Designing a minibinder for a MerR family regulator

The target is a MerR family transcriptional regulator from Oceanidesulfovibrio, possibly a single domain of it.

Target sequence: MRMSNHDSQHLPERTEFIVWTEFVERSGVPTARIGELIELGWIEPRTTEQGDYLFRVLDIVRARKLDRICRDFEISSIAGTIIMDLLDRVQEMERRIRQMERLLWDASEGTSGRP

Starting binder: SVLEIVEEIKRRGIKLTLAEVVGLYLMAILEEDDEDVIDAVAEALLEIAEESGSEDEDTRKAIELLRRILERRAAEQ

All structures and binding outcomes here are computed predictions, not measurements.

Is L30M, in the binder's second helix, harmful or helpful?

Result: Helpful, the prediction says, and it is carried forward. Leu30 lies against the target's Leu87 and Gln91. Methionine keeps Leu87 and a backbone hydrogen bond to the target's Lys65, but trades Gln91 for Met84. Its longer, flexible side chain probably reaches this hydrophobic patch better.

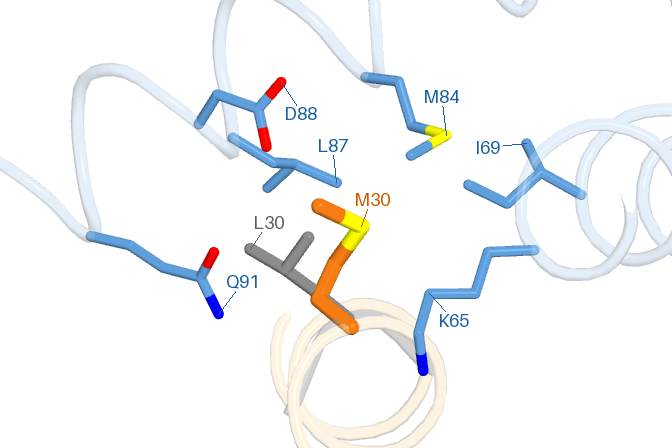
L30M near the target's Lys65, Met84, Leu87 and Gln91, with the old side chain gray, the new one orange and target residues blue. In every panel, a dashed line is a polar contact in that particular model; the description keeps to bonds found in a majority of the models.

Is V22L, also in helix 2, enhancing, neutral or detrimental?

Result: Detrimental to predicted affinity. Valine and leucine both rest on the target's Phe73, so the contacts leave the loss unexplained.

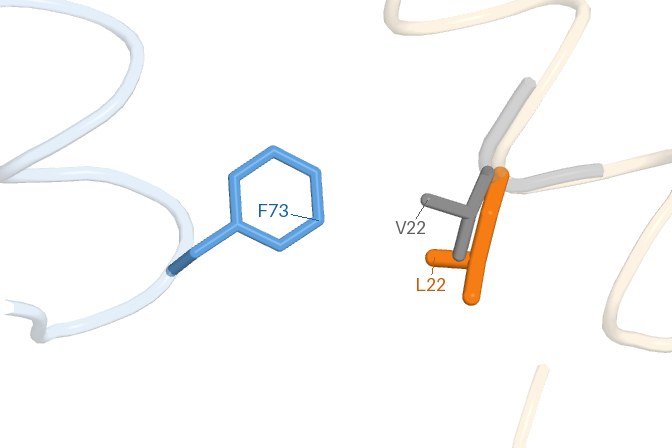
V22L beside the target's Phe73.

Do I29A and L65M bring stronger binding than the best design so far?

Result: No, modelled binding weakens greatly. Ile29, in helix 2, covers the target's Lys65, Arg68 and Ile69, whereas alanine only grazes that surface. Binder Glu32 also loses its backbone hydrogen bond to Lys65. In helix 4, Met65 meets the target's Phe73 as leucine does, so the smaller residue 29 is the likelier cause.

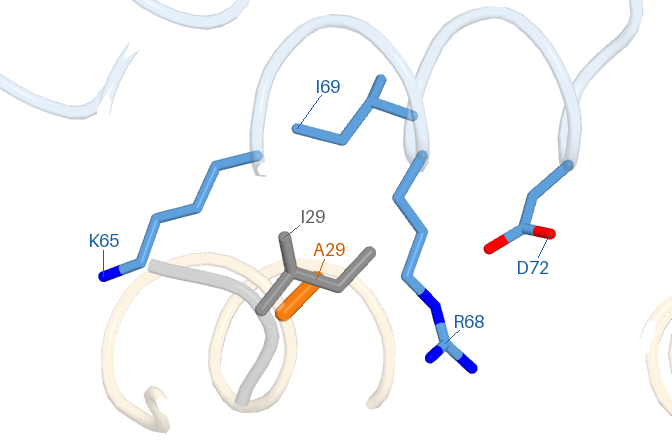
I29A with the target's Lys65, Arg68, Ile69 and Asp72.

With E35I and L65W, does binding drop?

Result: Yes, it is predicted to drop sharply. Isoleucine cannot form the salt bridge that Glu35, in helix 3, makes with the target's Arg68. Trp65 still touches the target's Phe73, but binder residues 29 and 32 lose their backbone hydrogen bonds to the target's Lys65. Lost charge, added bulk or both may be responsible.

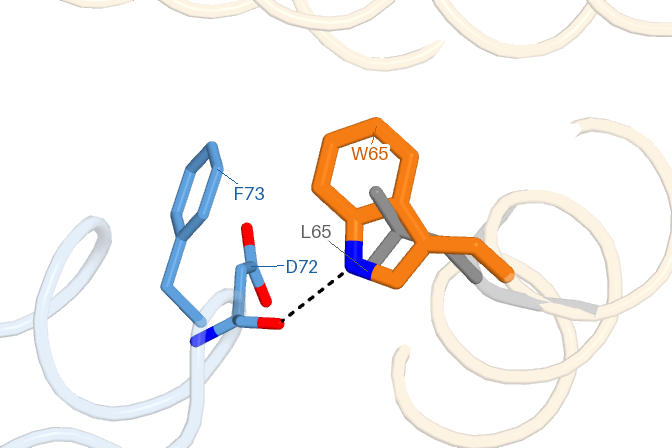
L65W with the target's Asp72 and Phe73.

Do Y25W and L65F raise, lower or preserve binding?

Result: They lower computed binding substantially. Tyr25, in helix 2, hydrogen bonds to the target's Arg68 and Asp72 and lies against Asp72 and Phe73. Tryptophan keeps that packing but, lacking the hydroxyl, loses the bonds. Binder Ile38 also leaves Arg68, while the new Phe65 stays on Phe73. The hydroxyl may matter, though the pair cannot prove it.

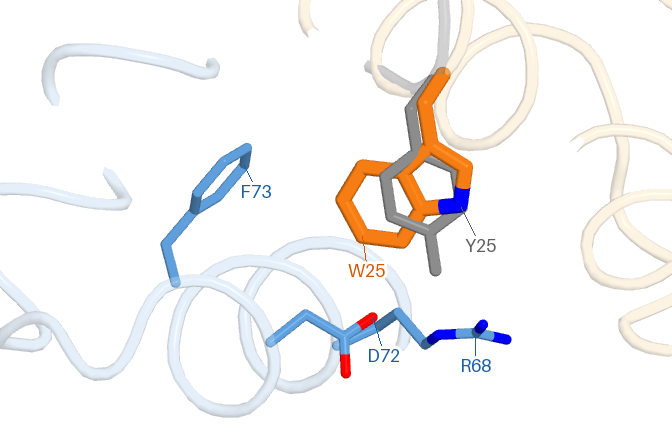
Y25W with the target's Arg68, Asp72 and Phe73.

Are Y25N and L26F harmful or helpful?

Result: Very harmful, apparently, in the model. Asn25 is polar but seems too short to make tyrosine's hydrogen bonds, and touches only the target's Phe73. Next door, Phe26 meets the same target residues as leucine: Ile69, Phe73, Ile83 and Leu87. Suspicion again falls on position 25, although crowding by the new ring is possible.

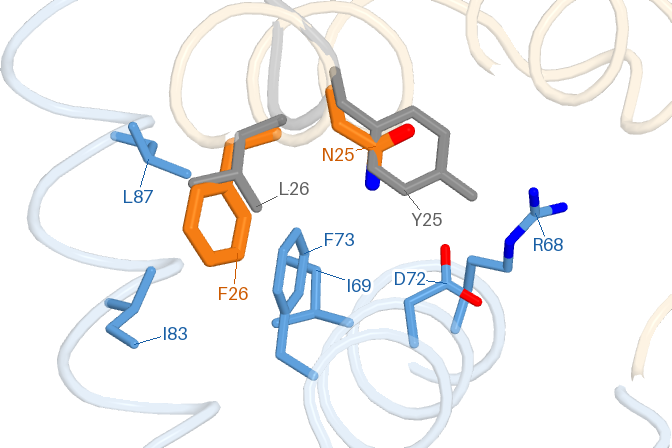
Y25N and L26F with the target's Arg68, Ile69, Asp72, Phe73, Ile83 and Leu87.

Are I38V and I48A, both in helix 3, enhancing, neutral or detrimental?

Result: Enhancing, as predicted, and both join L30M. Val38 rests on the target's Arg68 as isoleucine does, and position 48 has no lasting target contact either way. Binder Glu35 gives up its Arg68 salt bridge to lie against the target's Arg64, and binder Glu32 loses its bond to the target's Lys65. These shifts do not explain the gain, and neither mutation can be credited alone.

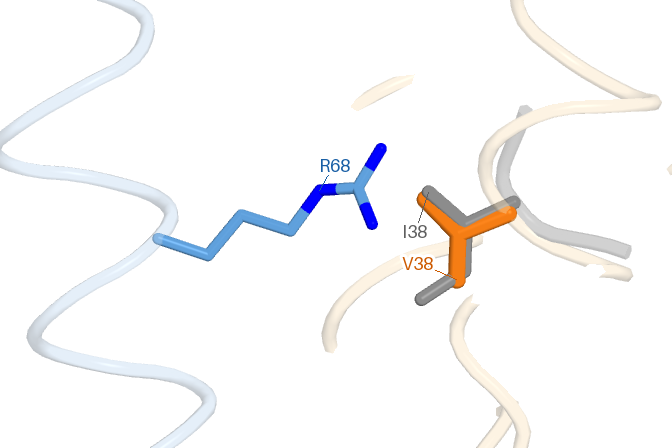
I38V beside the target's Arg68.

Does A44L bring stronger binding than the best design so far?

Result: No, expected binding is about the same, and alanine stays. Neither side chain at this helix 3 position steadily reaches the target. A new contact between binder Arg72 and the target's Arg71 brings no evident benefit.

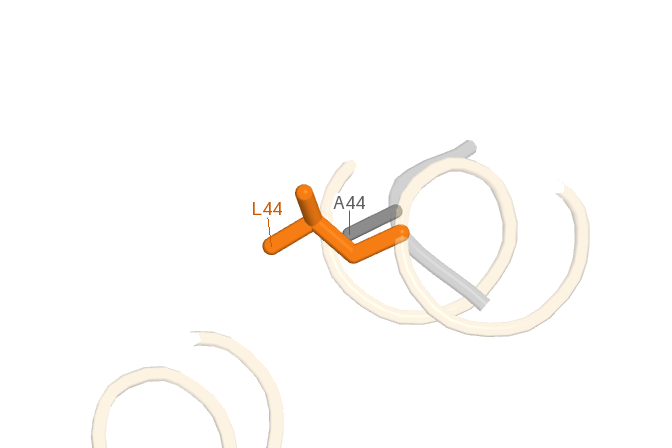
A44L, with no target residue close enough to be drawn.

With I29E and R72H, does binding drop?

Result: Yes, predicted binding falls steeply. Ile29 loses its hydrophobic character, and histidine is shorter and mostly uncharged compared with Arg72, which reaches from helix 4 to the target's Glu74 and the backbone of Arg71. The model cannot place this variant reliably, so its new contacts are unknown.

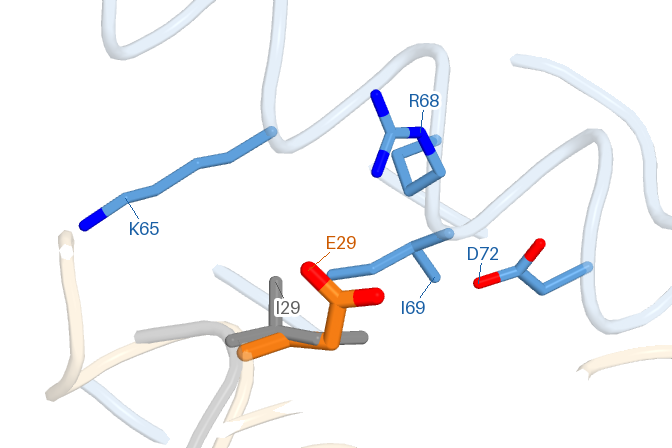
I29E with the target's Lys65, Arg68, Ile69 and Asp72.

Do L26I and E35P raise, lower or preserve binding?

Result: They lower modelled binding greatly. Ile26 retains only the target's Phe73, losing Ile69, Ile83 and Leu87, perhaps because isoleucine branches closer to the backbone than leucine. Pro35 exchanges contact with the target's Arg64 for a backbone hydrogen bond to Arg68, and may also contribute to the decline.

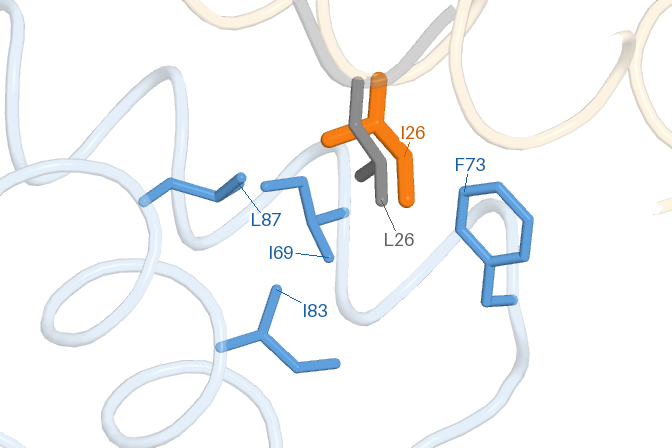
L26I with the target's Ile69, Phe73, Ile83 and Leu87.

Is D39T, in helix 3, harmful or helpful?

Result: Harmful, by the prediction. Asp39 forms a salt bridge with the target's Arg68, while neutral threonine makes no lasting contact. Binder Tyr25 and Val38 lose their hold on that arginine too. Binder Glu35 and Glu76 form new bridges to it without rescuing the design, suggesting that Asp39 positions the arginine for its other partners.

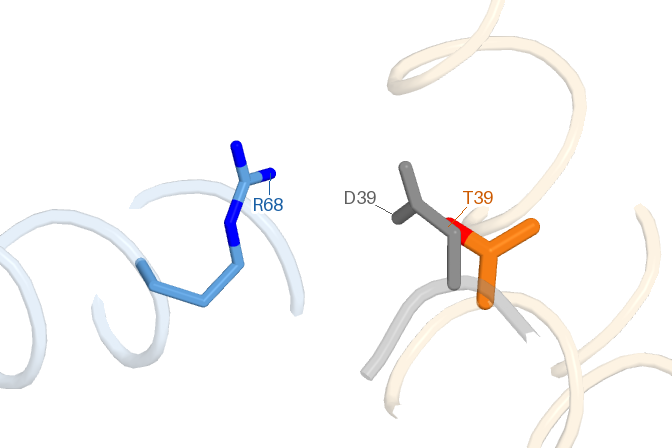
D39T beside the target's Arg68.

Are M30Y and E35D enhancing, neutral or detrimental?

Result: Enhancing for computed affinity, and both are carried forward. Tyr30 keeps methionine's contacts, extends over the target's Asp88 and Gln91, and hydrogen bonds to Asp88. A ring with a polar tip plausibly suits this hydrophobic patch and its polar rim. Asp35 forms salt bridges with the target's Arg64 and Arg68, plus a backbone hydrogen bond to Arg68. Either mutation could supply the gain.

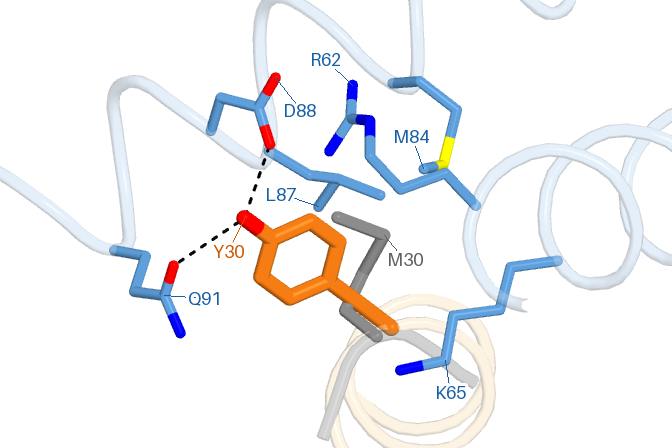
M30Y with the target's Lys65, Met84, Leu87, Asp88 and Gln91.

Do I29E and R68Y bring stronger binding than the best design so far?

Result: No, far weaker binding is predicted. Glu29 leaves the target's Lys65 and brings a negative charge close to Asp72, which probably repels it. In helix 4, binder Tyr68 replaces arginine's salt bridge to the target's Glu74 with a hydrogen bond and packing. Binder Tyr25 and Asp35 also lose hydrogen bonds to the target's Arg68.

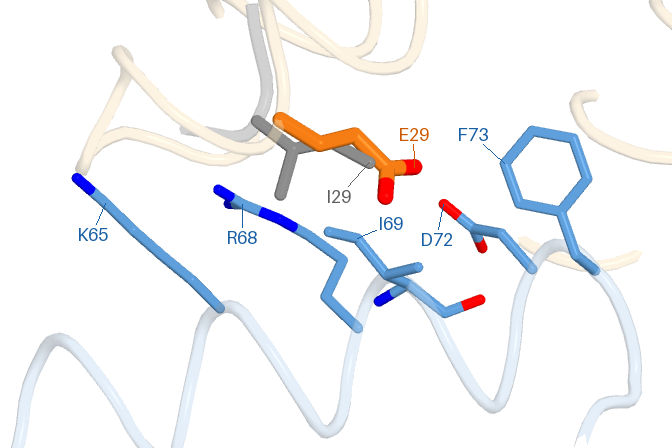
I29E with the target's Lys65, Arg68, Ile69, Asp72 and Phe73.

With R72K, does binding drop?

Result: No, it holds roughly steady in the model, and arginine is retained. Lysine packs less extensively and loses the salt bridge to the target's Asp72, but keeps the one to Glu74 and the hydrogen bonds to the backbone of Arg71 and Asp72. A long, positive side chain seems sufficient.

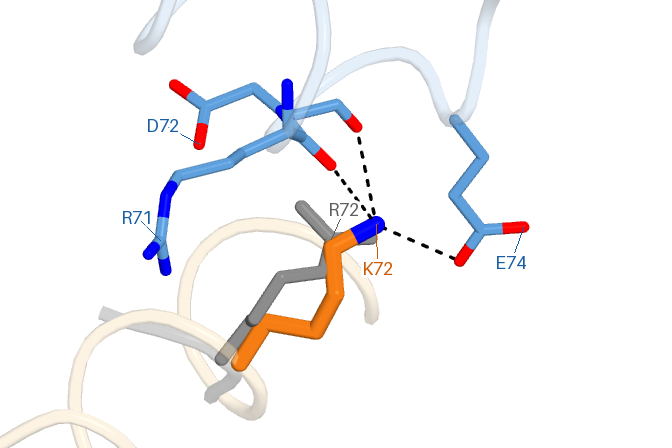
R72K with the target's Arg71, Asp72 and Glu74.

Do I29N and R73Y raise, lower or preserve binding?

Result: They lower expected binding sharply. Asn29 hydrogen bonds to the backbone of the target's Lys65 but gives up isoleucine's packing. In helix 4, Tyr73 removes a positive charge near the target's Arg68, yet hardly reaches that residue. Any relief from repulsion seems outweighed by lost contact.

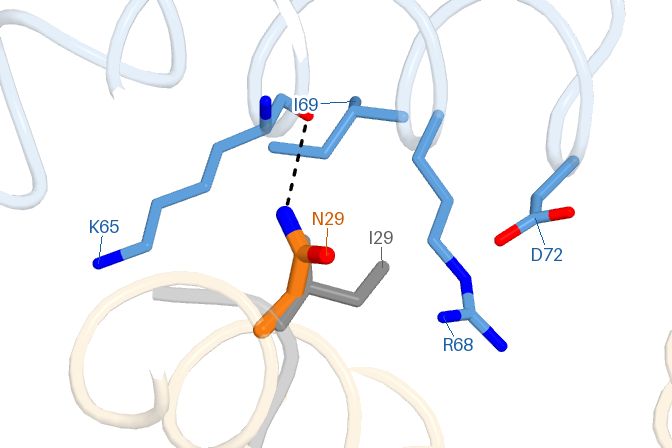
I29N with the target's Lys65, Arg68, Ile69 and Asp72.

Is L26A harmful or helpful?

Result: Harmful, apparently, to predicted binding. Alanine still touches the target's Phe73 but falls short of Ile69 and Ile83, and binder Leu65 slips off Phe73. This lone mutation suggests that leucine is needed to fill the hydrophobic site.

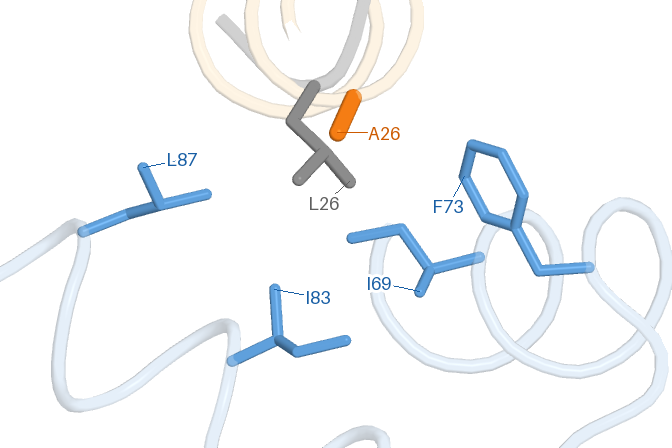
L26A with the target's Ile69, Phe73, Ile83 and Leu87.

Is Y30N enhancing, neutral or detrimental?

Result: Strongly detrimental, as computed. Asparagine keeps the backbone bond to the target's Lys65, touches Leu87 and hydrogen bonds to Gln91, but loses Met84 and Asp88. Binder Arg68 also loses its bridge to the target's Glu74. A new hydrogen bond seemingly cannot replace a large side chain's coverage.

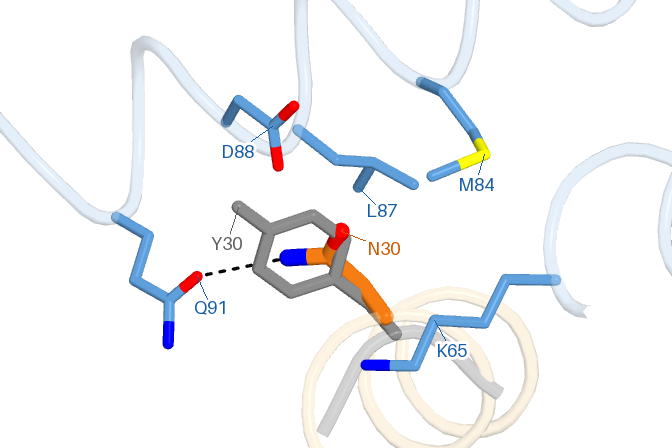
Y30N with the target's Lys65, Met84, Leu87, Asp88 and Gln91.

Do L26Q and L65I bring stronger binding than the best design so far?

Result: No, modelled binding is much weaker. Polar Gln26 keeps only the target's Phe73, abandoning Ile69 and Ile83, while Ile65 loses steady contact with Phe73. Both changes thin the hydrophobic packing, and a new hydrogen bond from binder Glu31 to the target's Gln91 does not compensate.

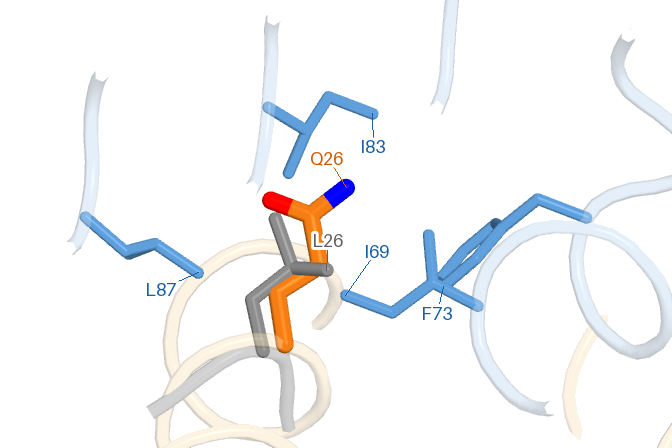
L26Q with the target's Ile69, Phe73, Ile83 and Leu87.

With Y25K and Y30V, does binding drop?

Result: Yes, a large drop is predicted. Lys25 gains a salt bridge to the target's Asp72 but loses tyrosine's hydrogen bonds and puts positive charge beside the target's Arg68. Val30 keeps only the backbone bond to the target's Lys65, probably being too short for the patch around Met84. Both losses may count.

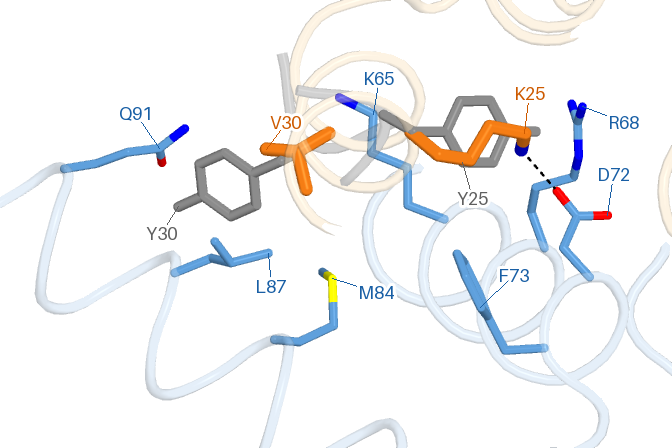
Y25K and Y30V with the target's Lys65, Arg68, Asp72, Phe73, Met84, Leu87 and Gln91.

The best design overall comes from the trial of M30Y and E35D. Relative to the start it carries L30Y, E35D, I38V and I48A, and it is predicted to bind far better, with a confidently modelled interface.

Final binder: SVLEIVEEIKRRGIKLTLAEVVGLYLMAIYEEDDDDVVDAVAEALLEAAEESGSEDEDTRKAIELLRRILERRAAEQ

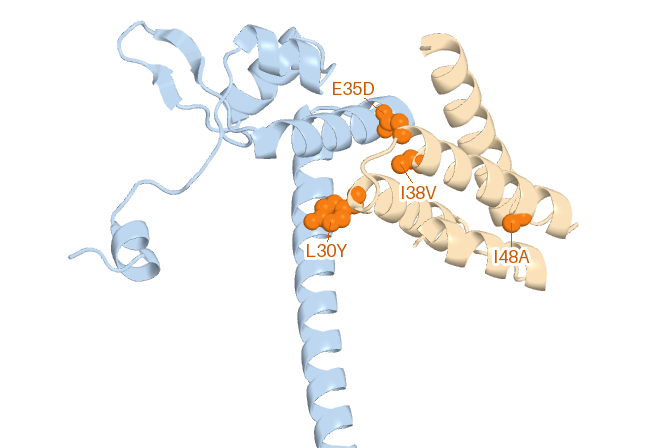
The final complex, with the target pale blue, the binder pale orange and side chains that differ from the start as orange spheres.

What does this target want from a binder?

The predictions favor a hydrophobic center around the target's Ile69, Phe73 and Ile83, supplied by binder Val22, Leu26, Ile29 and Leu65. Position 30 does best with a long side chain reaching the target's Met84, with tyrosine also bonding to Asp88. Tyrosine at 25 combines packing on the target's Phe73 with hydrogen bonds to Arg68 and Asp72. The evidence for positions 25, 29 and 65 comes only from paired mutations.

Around that center, the predictions favor complementary charges: binder Asp33, Asp35 and Asp39 facing the target's Lys65, Arg64 and Arg68, and binder Arg68 and either arginine or lysine at 72 facing the target's Glu74. They argue against leucine at 22, small or polar residues at 26 and 29, short ones at 30, replacing Tyr25, and removing the charge at 39.